User: What surface of Imm1, an immunity protein from Pseudomonadota, does this 78-residue minibinder cover?

Target: MSDVIFVVETEERALTVYPGEAEAVAYCEGLDVEAAVWLFWASDGSPLQPEFTIPNTRGGFIVGNGTYHLVPAAPDHHAPLSEALDEILRLEPNPFFGSLGDIRTHLRRDAG

Starting binder: NLEGLSPGEREAELRRRRRFIRNVAESFLRWLRAAAARSTPEELVRLYDRERAASGLTDAEWIAVHEAALEILLREMQ

Co-folded model of the target and the binder:
């Protein structure tokens, strides 16, 4: 739990929780990340952003996901999760948190 | 393959497939604009045929990509 990654799908405002960076990166494809489909936070609610080591590729009808990892977000990239939670519409089922309220409680304890 | 997936898993997989199709459609339109700017109509047809042949898309995917590309173009015209 201490290394979970929080991810929001920006159009659906649906929050998902992954056990770690490897799982989050595997499910959030590089092309979609570049298109701002996904926003990321660390377990303490601090914002993360992608850093590509192999860029995405495009050519005619061919697309290829690059390789990226997550780093602390640049200033003004997106708000901390404690603030963003107010705009989230639902929590996808996951083994870590049963509700958005449980996540708020978790963030308060880490802040404390 | 949608068989054996829960309703939630099926919905997520369908969303993933739609995103893939849109990503391909956007790539195609970007390519087309660049290729059209530097090609005669005859050259463009040859380049298009080569790109489709290299793509590996199924016929259904190819149709979906063109439908998505048309939707993008229509949205841009508004």

Expert: The binder's first helix crosses an acidic patch, including the target's Glu9 and Asp32, and follows the target's Arg58 to Val63. Within that stretch, Phe61 meets all three binder helices. The structures and outcomes here are computed from predicted interfaces rather than measured.

User: The binder's His66, in helix 3, rests against the target's Phe61. Rate His66 to Tyr as positive, negative or null for affinity.

Expert: Negative, the prediction says. The variant has no reliable placement on the target. The larger ring may fit poorly beside Phe61.

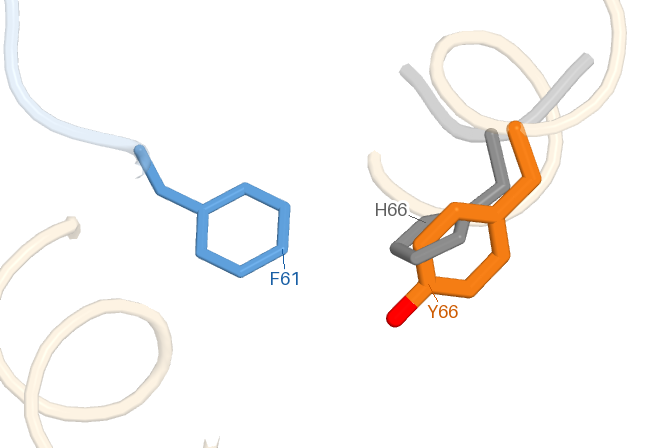
His66 to Tyr is overlaid on the earlier pose near target Phe61, with the old side chain gray, the new one orange and the target's residues blue. The close-ups each come from a single predicted structure, whose polar contacts are dashed; the discussion ignores those that don't recur across predictions.

User: In helix 1, the binder's Arg19 forms salt bridges with the target's Glu9 and Asp32 and touches Val37. Does Arg19 to Gln make the association less stable?

Expert: Yes, it is predicted to be far less stable, with no clear binding arrangement. Neutral glutamine cannot form either salt bridge, which probably contributes.

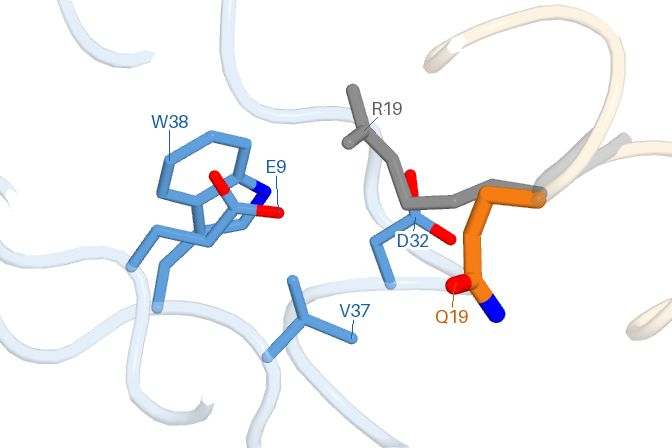
Arg19 to Gln is overlaid on the earlier pose near target Glu9, Asp32, Val37 and Trp38.

User: The binder's Ser27, also in helix 1, touches the target's Arg58 and hydrogen-bonds to the backbone of Gly59 and Gly60. Tag Ser27 to Thr as better, worse or a tie.

Expert: Far worse in the prediction, and its position is uncertain. Threonine keeps a hydroxyl, but its added methyl may crowd the target's backbone.

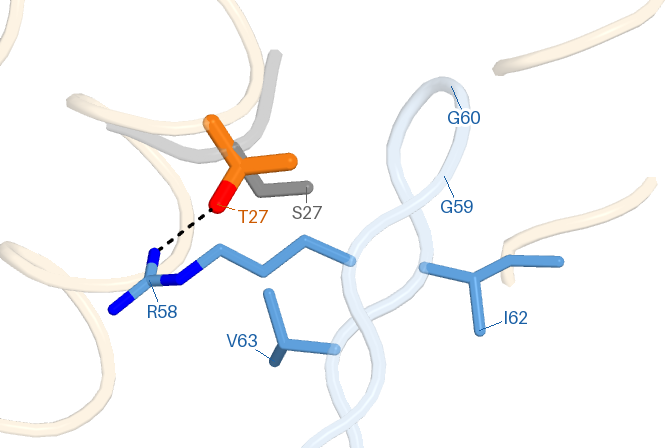
Ser27 to Thr appears with target Arg58, Gly59 and Gly60.

User: The binder's Asn23, in helix 1, hydrogen-bonds to the target's Asp32. How does Asn23 to Trp rate for affinity?

Expert: It is predicted to be negative, without a dependable set of contacts. The bulky double ring may have an awkward shape for fitting here while bonding to Asp32.

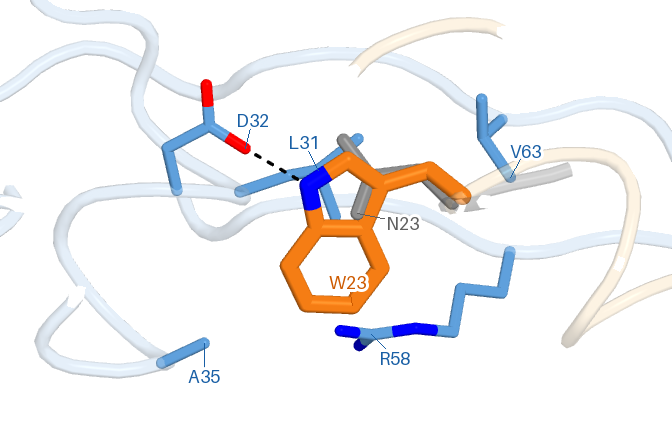
Asn23 to Trp appears with target Leu31, Asp32, Ala35 and Val63.

User: Does changing that same partner of Asp32, Asn23 to Thr, destabilize the association?

Expert: Yes, modelled stability falls sharply, and the docking is unresolved. Threonine may be too short to reach Asp32, and its branching is generally unfavorable in helices.

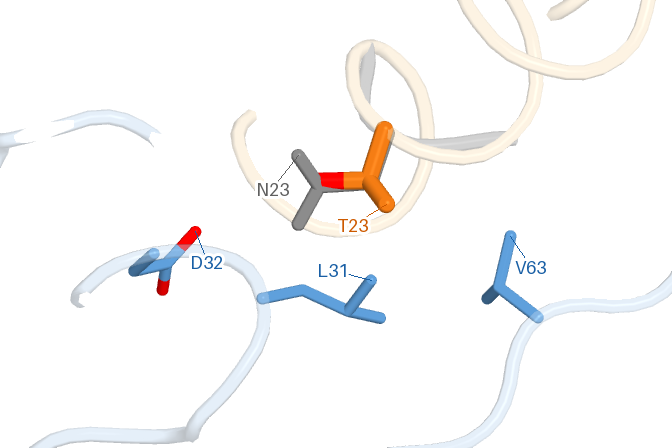
Asn23 to Thr is overlaid on the earlier pose near target Leu31, Asp32 and Val63.

User: The binder's Ala12, in helix 1, has no consistent contact with the target. Is Ala12 to Arg better, worse or a tie?

Expert: Better, as computed, so this variant becomes the running best. Arg12 only grazes the target's Glu92. The gain may reflect general attraction between an added positive charge and an acidic surface.

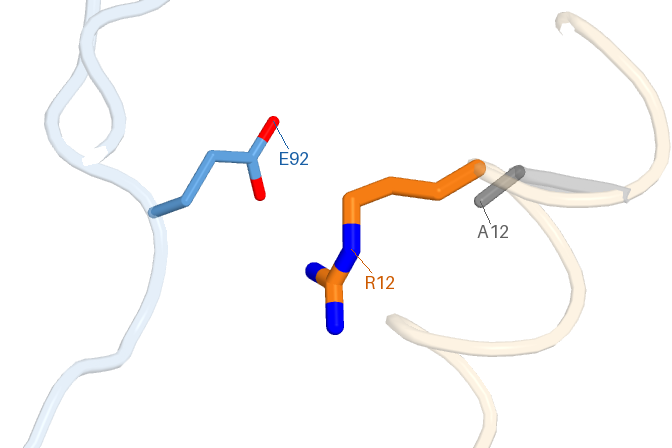
Ala12 to Arg appears with target Glu92.

User: Back at the binder's Ser27, which bonds to the target's glycine backbone, how would you rate Ser27 to Gln?

Expert: Strongly negative for predicted affinity, with no trustworthy placement. Glutamine can form hydrogen bonds, but is probably too long for so close an approach.

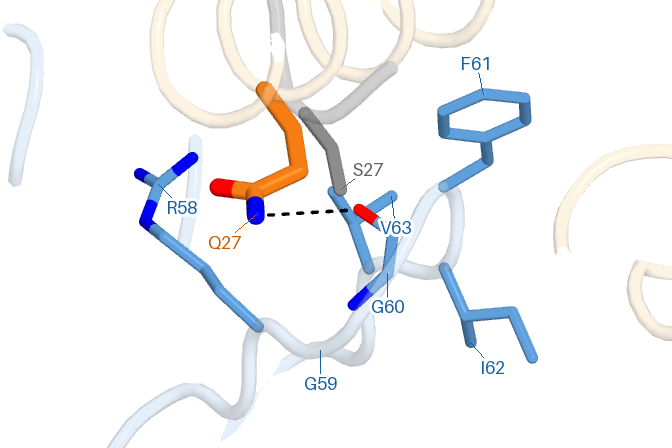
Ser27 to Gln appears with the target stretch from Arg58 to Val63.

User: Does Ser27 to His, at that same contact with the target's Arg58 and glycines, make the complex less stable?

Expert: Yes, much less stable in the prediction, and the geometry is again uncertain. Since threonine, glutamine and histidine all fare badly, the site seems to leave room only for a very small side chain.

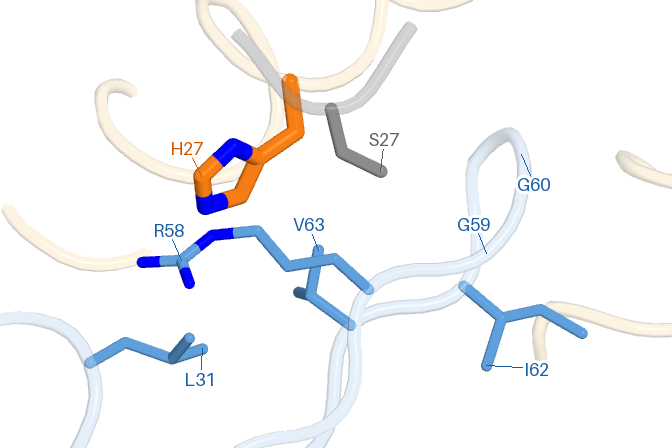
Ser27 to His appears with target Leu31, Arg58, Gly59 and Gly60.

User: The binder's Tyr48, in helix 2, lies against the target's Phe61. Which tag fits Tyr48 to Val?

Expert: Worse, by prediction. Valine hardly reaches Phe61. The binder also loses His66's contact with that ring and a salt bridge from its Arg16 to the target's Glu29. The smaller side chain probably loosens the pocket around Phe61.

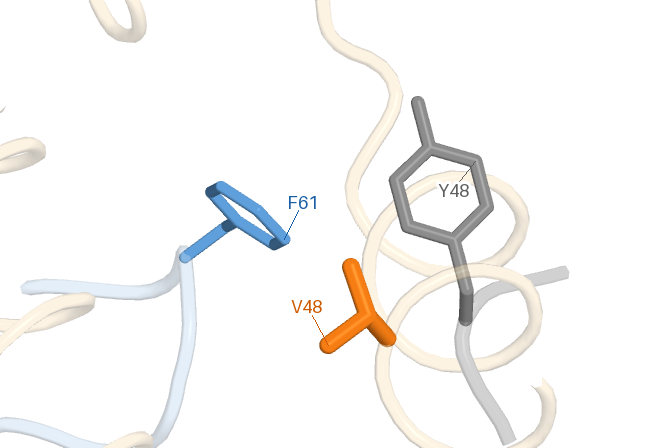
Tyr48 to Val appears with target Phe61.

User: At that same Phe61 contact, is Tyr48 to Phe positive, negative or null?

Expert: Negative for expected affinity, with no settled binding mode. Only the hydroxyl is removed, which suggests that it matters, though the contacts don't show why.

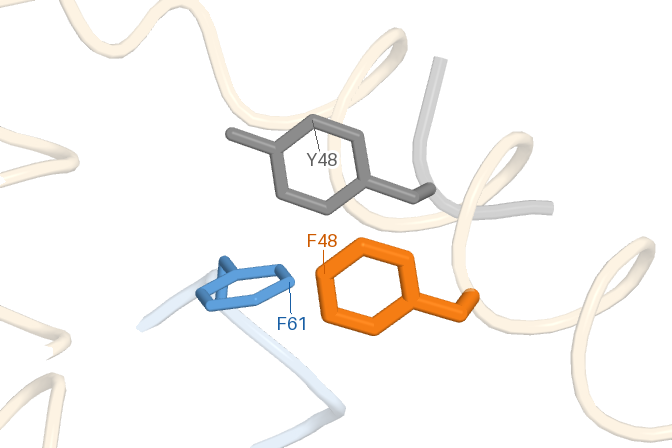
Tyr48 to Phe appears with target Phe61.

User: The binder's Ala54, in helix 2, just brushes the target's Ile62. Does Ala54 to Val weaken the association?

Expert: No, the modelled association becomes more stable, and Val54 joins Arg12 in the running best. Valine still only brushes Ile62, so the contacts leave the gain unexplained.

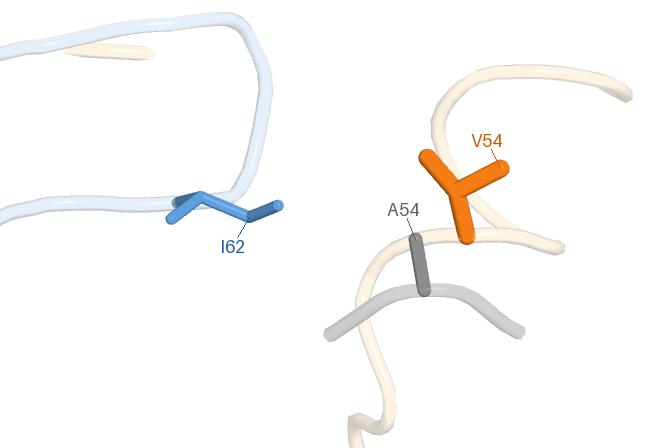
Ala54 to Val appears with target Ile62.

User: The binder's Arg19 pairs with the target's Glu9 and Asp32. Tag Arg19 to Lys.

Expert: Far worse, as modelled, and the binder cannot be placed reliably. Charge alone seems insufficient. Arginine's broad guanidinium group probably spans both acids in a way that neither lysine nor glutamine can.

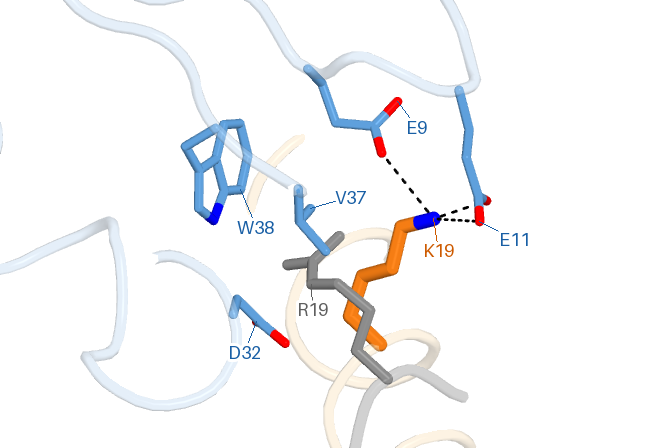
Arg19 to Lys appears with target Glu9, Glu11, Asp32 and Val37.

User: The binder's Val24, in helix 1, sits against the target's Phe61 and Val63. Rate Val24 to Ala.

Expert: Strongly negative for computed affinity, with no well-defined complex. Removing two methyl groups probably leaves a gap in the hydrophobic packing.

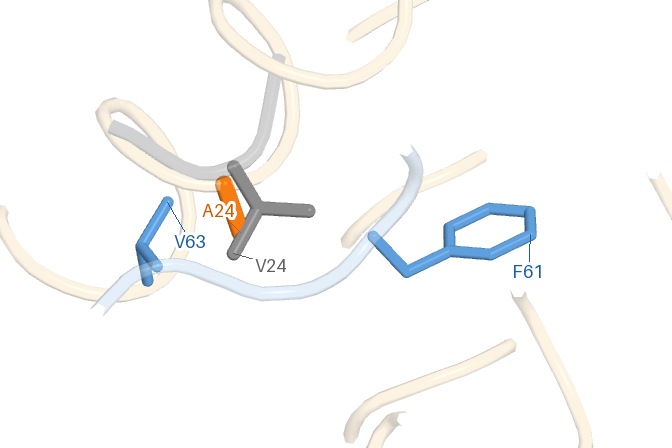
Val24 to Ala appears with target Phe61 and Val63.

User: The binder's Phe28, in helix 1, contacts the target's Phe61 and shares a backbone hydrogen bond with Gly60. Does Phe28 to Val lower stability?

Expert: Yes, a large drop is predicted, and the arrangement is in doubt. A backbone bond needs no particular side chain, so losing the aromatic ring beside Phe61 is the likelier cause.

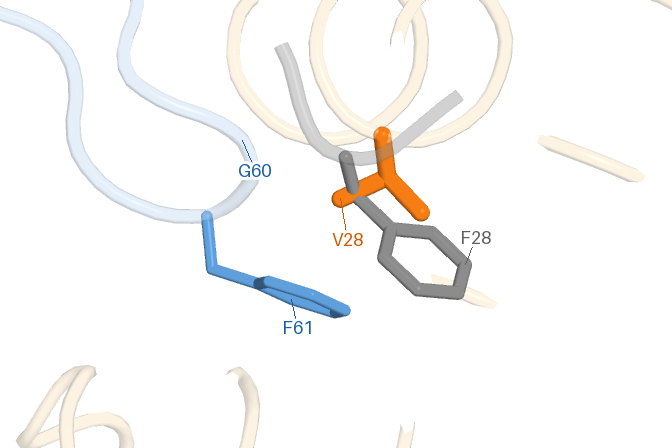
Phe28 to Val appears with target Gly60 and Phe61.

User: In the running best, Asn23 touches the target's Leu31 and hydrogen-bonds to Asp32. Is Asn23 to Tyr better, worse or a tie?

Expert: Far better in the prediction, and the substitution is carried forward. Tyr23 keeps a hydrogen bond to Asp32 while lying against the target's Leu31, Asp32, Ala35 and Val63. A salt bridge from the binder's Arg22 to the target's Glu11 is lost. Tyrosine probably combines broad packing with polar bonding in a geometry that tryptophan and threonine cannot match.

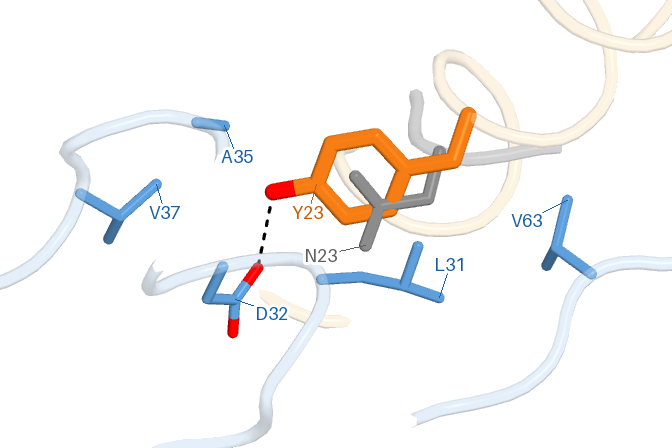
Asn23 to Tyr appears with target Leu31, Asp32, Ala35 and Val63.

User: The binder's Arg16, in helix 1, forms a salt bridge with the target's Glu29. Rate Arg16 to Lys.

Expert: Most likely null for predicted affinity, so the running best keeps Arg16. Lysine preserves the bridge, and the binder's Arg12 gains one with the target's Glu92. Either positive side chain seems to serve here.

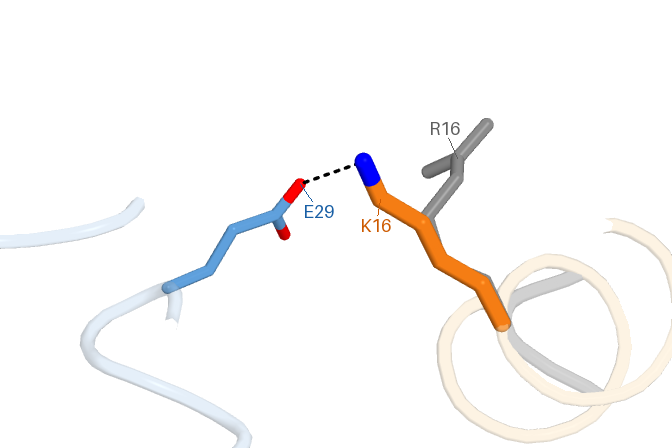
Arg16 to Lys appears with target Glu29.

User: Which design is best overall, and what does this target want from a binder?

Expert: The best combines Ala12 to Arg, Asn23 to Tyr and Ala54 to Val. It is predicted to be far better than the start, with a confidently modelled interface.

Its sequence: NLEGLSPGERERELRRRRRFIRYVAESFLRWLRAAAARSTPEELVRLYDRERAVSGLTDAEWIAVHEAALEILLREMQ

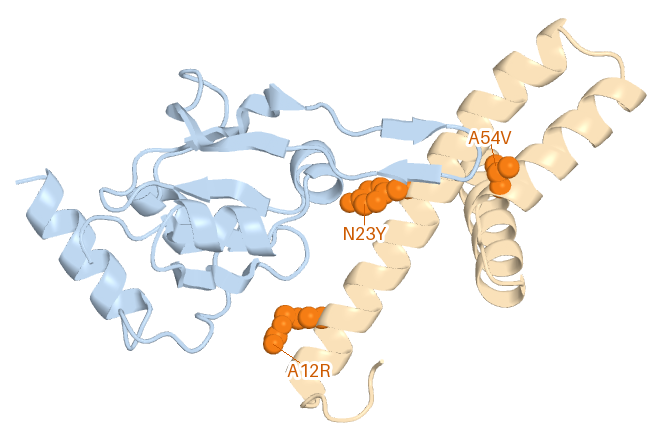
The whole final complex shows the target in pale blue, the binder in pale orange and the side chains changed from the start as orange spheres.

The predictions favor positive charge along the part of helix 1 facing the target's acids: specifically arginine at binder position 19, arginine or lysine at 16, and arginine over alanine at 12. At 23 they favor tyrosine, which both packs and hydrogen-bonds, and at 27 a small serine against the target's glycine backbone.

They also favor enclosing the target's Phe61 with the binder's Val24, Phe28, Tyr48 and His66, and prefer valine to alanine at 54. They argue against enlarging Ser27, trimming the side chains around Phe61, or assuming that similar residues are interchangeable at 19, 23, 48 or 66.